# Reading the interface between a nanobody and a DUF3168 protein

The target was a DUF3168 domain-containing protein, and the sequence used here may represent a single domain of it.

Target sequence: MATKSPQQQIYDAVFSASLNLGFDTYDYLPADSADYPFVFVGEQMNSDRRTKRFLYGEVHQTVHVYAIQRNGEQPQGTNRAAFMGMIDELKVEMRKIKRTDNFKIIEQGINDQILLDTSTSTALLHGVVEVHFLFH

The site lay across two helices and neighbouring loops, with a mix of hydrophobic side chains, acidic groups and accessible backbone. The binder was a nanobody (VHH), which approached it with its three CDR loops and part of its framework.

Starting nanobody sequence: EVQLVESGGGVVQPGGSLRLSCAASGFTIGTNYMYWYRQAAGIERELIAAILRDGSIHYVDSVKGRFTISRDNSENTMYLQMNSLRAEDTGLYYCATKNREGVSPDDTYWGQGTLVTVSS

On the target, one helix carried D12, F15, S16, L19, N20 and L21, the following loop carried G22, F23 and D24, and another helix supplied M86 and E89. Numbering is sequential along each chain rather than by an antibody scheme. All structures and binding effects described here were computed, and none was measured.

Each trial introduced mutations into the nanobody and was compared with the parent sequence, meaning the best design up to that point.

## The CDR3 tip and CDR2

Trial 1, V103M, gave a far poorer predicted binder. In the parent, V103 of CDR3 nestled against a largely nonpolar patch formed by target P37, T78, A82 and M86. With methionine, the nanobody could not be placed reliably on the target, so there were no new contacts to interpret. Methionine is also hydrophobic, but it is longer and more flexible and may have fitted the patch badly.

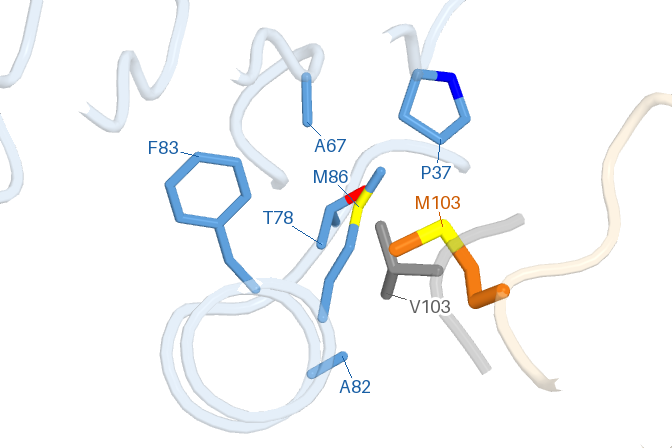
V103M near target P37, T78, A82 and M86, with the old side chain in gray, the new one in orange and target residues in blue. Only one of the repeated predictions is pictured each time, with dashes for its possible hydrogen bonds; the discussion ignores those that don't recur across predictions.

In trial 2, H58S made the nanobody much less likely to bind, by the model. This CDR2 histidine had rested against target F15 and L19 while hydrogen bonding to target S16, and the variant had no dependable binding arrangement. Serine can form hydrogen bonds, but it probably lacked the reach and flat surface that let the ring do both jobs.

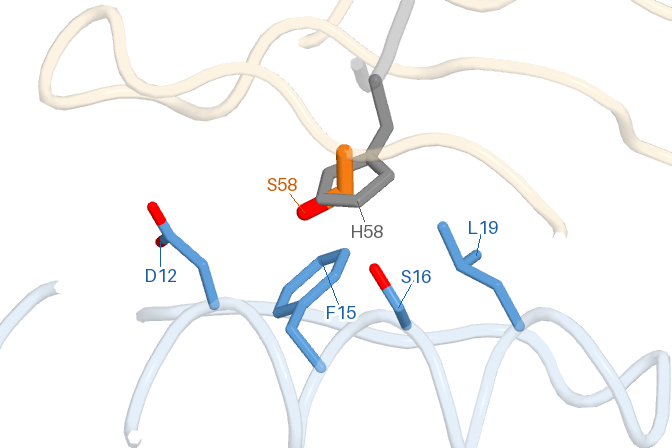
H58S beside target F15, S16 and L19.

R53K, in trial 3, produced a better predicted binder and became the parent sequence. The CDR2 arginine had formed a salt bridge with target D24. Lysine kept that bridge and also lay closely against D24. Meanwhile, binder Y33 gained contact with target L19, but lost its contact with target F23 and its hydrogen bonds to the backbone of F23 and D24. The slimmer cation may have let the loops settle more comfortably while preserving the charge pair.

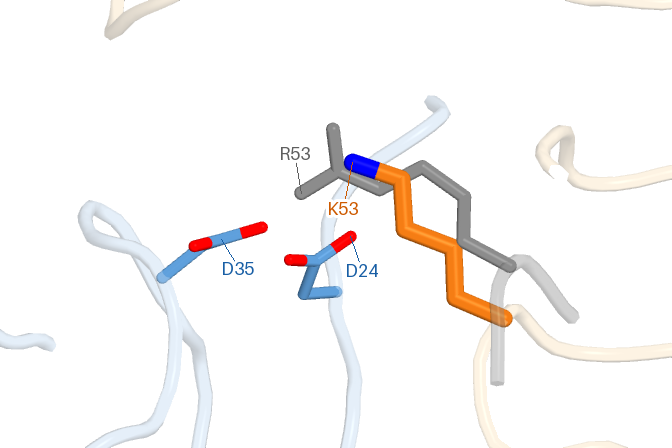
R53K with target D24 and D35.

## Along CDR3, with position 53 of CDR2

Trial 4 combined K53R/K98R/S104Y and was a far poorer predicted binder. Besides reversing the previous mutation, it altered K98 of CDR3, which had hydrogen bonded to the backbone of target N20 and leaned against N20 and G22. Binder S104 had made no lasting contact. The variant yielded no trustworthy complex, and the loss could not be assigned to any one mutation.

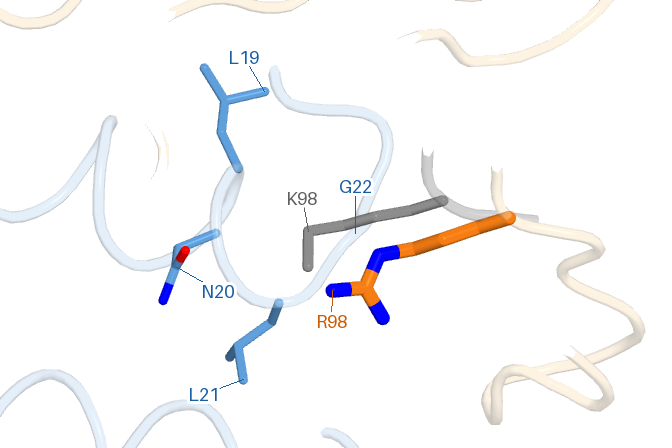
K98R beside target N20, L21 and G22.

With G102V/V103A/D106K in trial 5, the nanobody was less likely to bind, by the model. Binder G102 had only grazed target P37, whereas the new V102 lay against target P37, T78 and M86. However, A103 lost the contacts that valine had made with this patch, and K106 found no steady partner where D106 had brushed target L21 and G22. A valine one position earlier may have been an incomplete substitute, although the charge reversal could also have mattered.

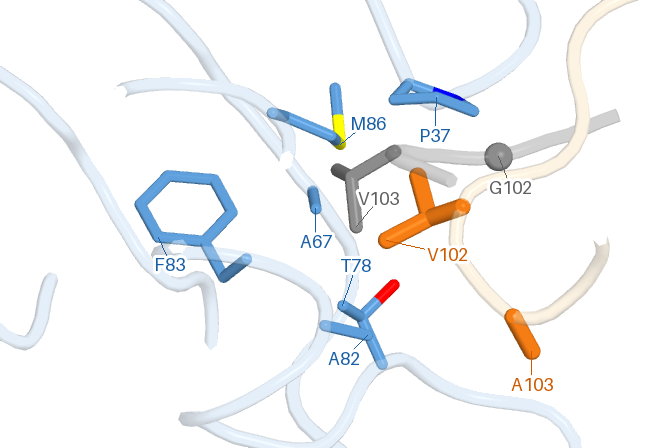
V103A and G102V near target P37, T78, A82 and M86, with the old binder laid onto the new pose.

Trial 6 tested G102Y alone, and the result was a much poorer predicted binder. Glycine's light contact with target P37 gave way to a complex too uncertain to read. A rigid aromatic ring may have been hard to accommodate at this point in CDR3, but the contacts did not establish a cause.

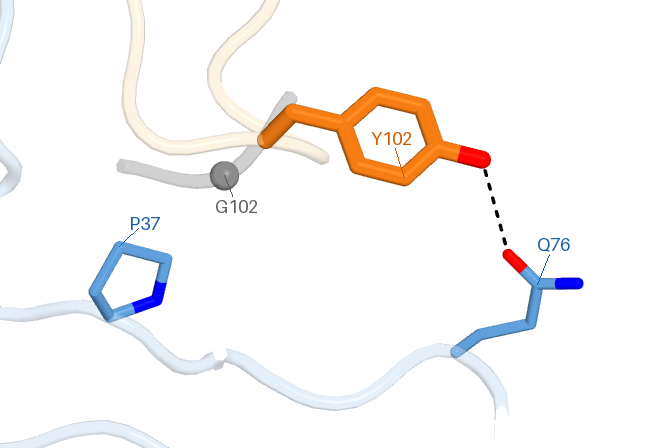
G102Y with target P37 and Q76.

K53L/P105N/D106Y left the nanobody far less likely to bind in trial 7, by the model. In the parent's CDR3, P105 had only skimmed target E89, and D106 had been equally peripheral. K53, by contrast, had made a salt bridge with target D24 that leucine cannot form. That loss was a plausible contributor, though three mutations and no reliable placement left the question open.

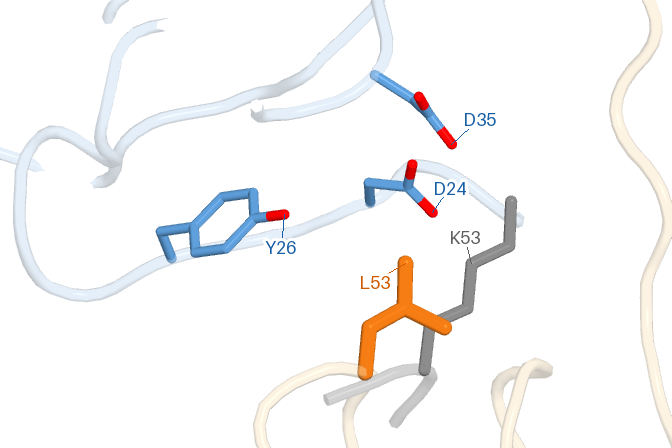
K53L near target D24, Y26 and D35.

Trial 8, K53R/K98R/P105R, was a far poorer predicted binder, again without a settled position on the target. Arginine retained the charge of the lysines facing target D24 and N20, but its broad end group has a different hydrogen-bonding geometry. Removing the proline might also have loosened CDR3. Because this trial shared K53R/K98R with trial 4, suspicion fell on that pair, without singling out either member.

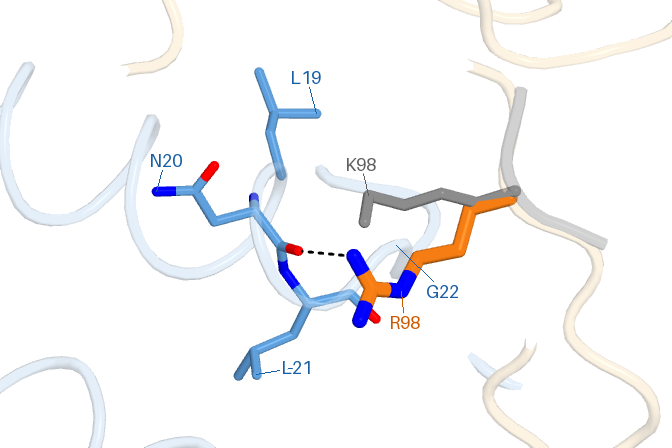
K98R among target L19, N20, L21 and G22.

## The basic side chains of CDR3

In trial 9, R100M made binding much less likely, by the model. Binder R100 had hydrogen bonded to the backbone of target L21, stretched along G22 and F23, and formed a salt bridge with E89. The methionine variant could not be positioned with confidence. Methionine mimics arginine's nonpolar stem but lacks its charged, hydrogen-donating tip, which suggested that the tip mattered.

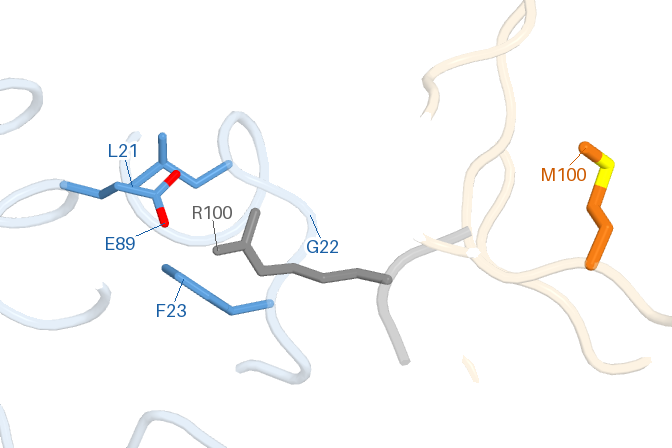
R100M near target L21, G22, F23 and E89, with the variant laid onto the earlier design's pose.

Trial 10 introduced K98S and gave a far poorer predicted binder, with no clear binding geometry. Lysine had reached the backbone of target N20, near the end of a helix. Carbonyl groups at such ends often lack helical hydrogen-bond partners and suit a positively charged donor. Serine is neutral and was probably too short to take over.

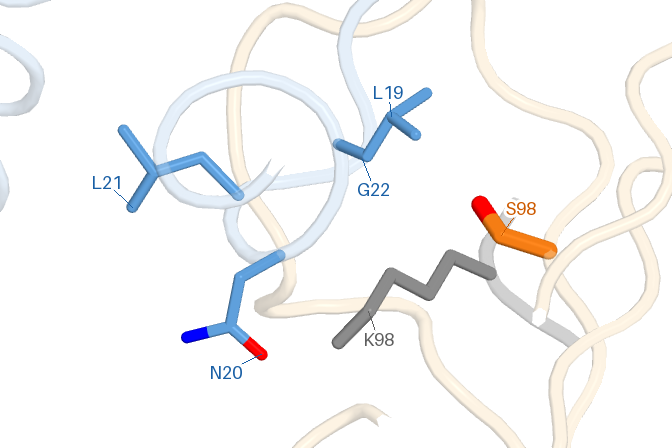
K98S beside target N20, L21 and G22, with the variant superimposed on the earlier design's pose.

## Across the three loops

Y33F/H58A/S104G, in trial 11, was much less likely to bind, by the model, and produced no interpretable interface. In CDR1, Y33 had contacted target L19 and D24 and hydrogen bonded to D24. Phenylalanine lacks the hydroxyl for that bond, while alanine removed the ring that binder H58 had laid against target F15 and L19. Glycine could also have made CDR3 more flexible. The outcome echoed H58S, but the effects could not be separated.

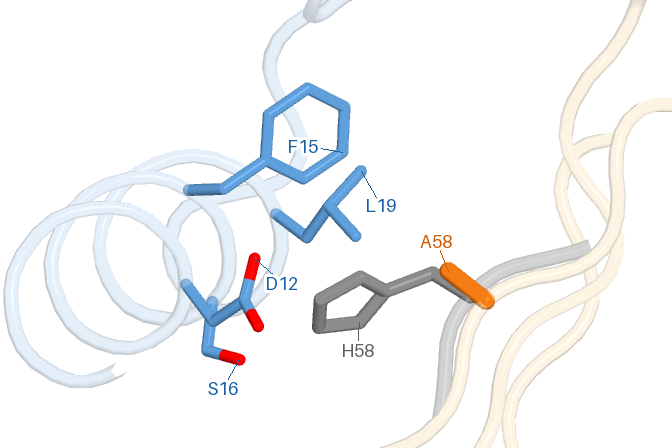
H58A near target F15, S16 and L19, with the variant laid onto the earlier design's pose.

Trial 12 brought together Y33D/H58I/R100K, a far poorer predicted binder whose placement was uncertain. Aspartate put a negative charge at a position that had faced target D24. Isoleucine could not reproduce histidine's hydrogen bond to target S16, and lysine might not have spanned target L21 and E89 as arginine had. Any of these could have contributed.

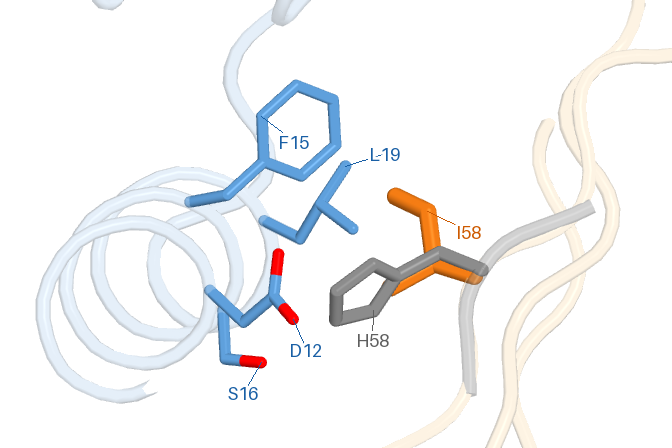
H58I beside target F15, S16 and L19, with the variant overlaid on the earlier design's pose.

In trial 13, K98R/G102P/V103L made the nanobody far less likely to bind, by the model. These CDR3 mutations enlarged the group facing target N20, replaced a flexible glycine with a constrained proline, and lengthened the side chain at the patch around target A82. Even substitutions that preserve charge or hydrophobicity alter shape, but no reliable complex emerged to show which mattered here.

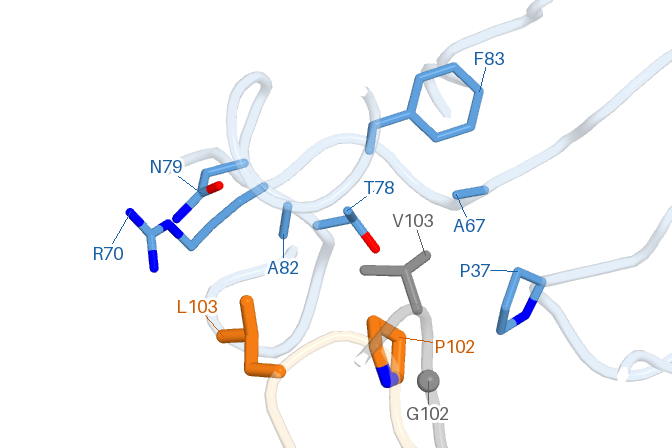
V103L and G102P near target P37, T78 and A82, with the variant laid onto the earlier design's pose.

## The rim and the nonpolar surfaces

Trial 14, D106G, gave a better predicted binder and was carried forward with R53K as the parent sequence. The aspartate had made only glancing contact with target L21 and G22, and glycine made no steady contact, so the contacts did not explain the gain. Removing a negative charge near an acidic surface, or freeing the CDR3 backbone, might have helped.

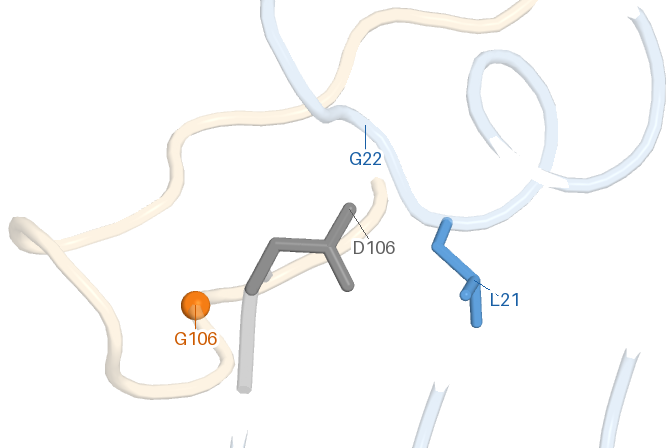
D106G with target L21 and G22.

With A50K in trial 15, the nanobody was a much poorer predicted binder. The small CDR2 alanine had just reached target L19, and the lysine variant could not be placed dependably. A long, charged side chain probably had too little room beside that hydrophobic residue, where shedding its surrounding water would also be costly.

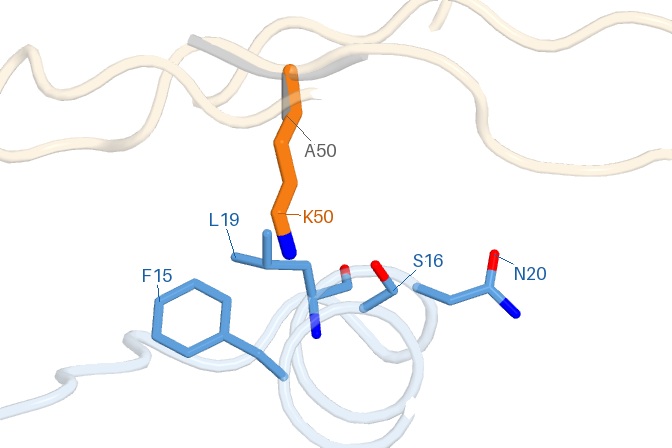
A50K near target F15, L19 and N20, with the variant superimposed on the earlier design's pose.

V103I, in trial 16, was less likely to bind, by the model. Isoleucine met the same target residues as valine, namely P37, T78, A82 and M86, so no lost contact accounted for the decline. Taken with the larger setback from methionine, it suggested that this patch had little use for extra bulk.

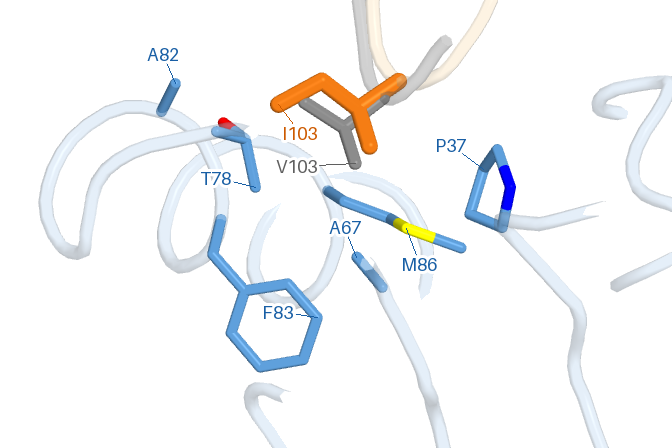
V103I against target P37, T78, A82 and M86.

Trial 17 combined Y33L/G102L/G106D, was a better predicted binder, and became the parent sequence. The nanobody shifted on the target. Whereas binder Y33 had engaged target L19 and D24, L33 lay against target G22 and F23. Binder L102 made no steady contact, and the restored D106 sat near the like charge of target E89.

Elsewhere, binder Y35 gained a hydrogen bond to the backbone of target L19, and binder A50 closed against that residue. Binder L52 moved from target F15 and L19 to D24, while binder K53 lost its salt bridge. The new fit may have outweighed these electrostatic costs, but no individual mutation could be credited.

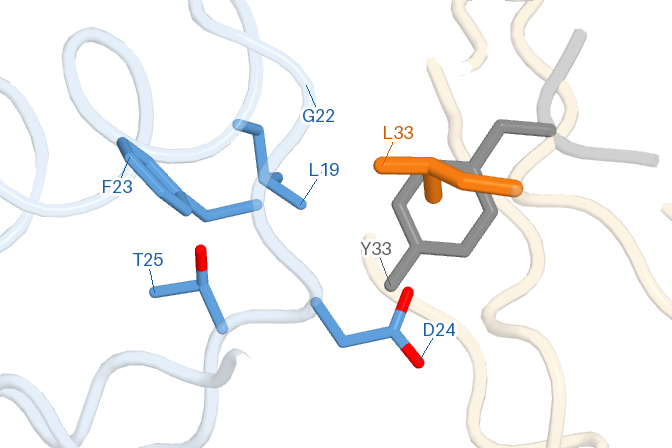
Y33L among target L19, G22, F23 and D24.

## The whole interface

The best design overall came from trial 17 and differed from the start by Y33L/R53K/G102L. It was a far better predicted binder than the starting nanobody, although confidence in its modelled interface was only moderate.

Final nanobody sequence: EVQLVESGGGVVQPGGSLRLSCAASGFTIGTNLMYWYRQAAGIERELIAAILKDGSIHYVDSVKGRFTISRDNSENTMYLQMNSLRAEDTGLYYCATKNRELVSPDDTYWGQGTLVTVSS

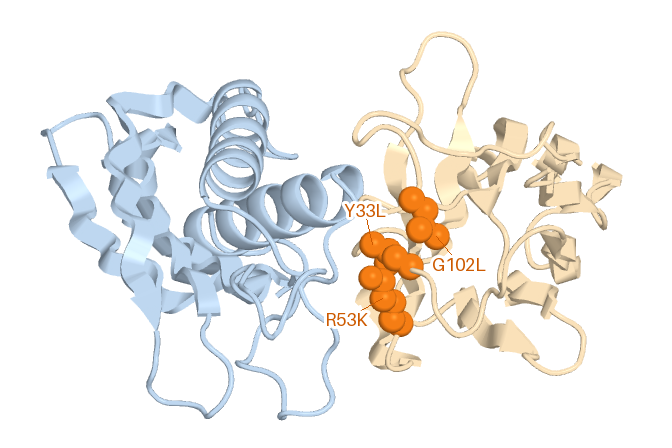
The final complex, with the target in pale blue, the binder in pale orange and side chains that differ from the start as orange spheres.

The predictions favored a binder that covered target F15 and L19 with compact nonpolar or ring-shaped side chains. Histidine at binder position 58 and a small residue at 50 suited this surface, helped by framework L47. Binder Y35 and Y37 added hydrogen bonds around the helix end, and binder D54 and S56 bonded to target Y26 and Y28, though none of these supporting positions was varied.

Along target L21 to F23, the predictions favored long, positive side chains: lysine at binder position 98 and arginine at 100, which also paired with target E89. Lysine was preferred to arginine at binder position 53, beside target D24. Leucines at binder positions 33 and 102 were supported only in combination. Valine remained the preferred residue at 103, although it was not among the contacts in the final, shifted complex.

The changes to avoid, by the model, were stripping the ring from binder position 58, removing the charged tips at 98 or 100, placing lysine at 50 or tyrosine at 102, and enlarging the valine at 103.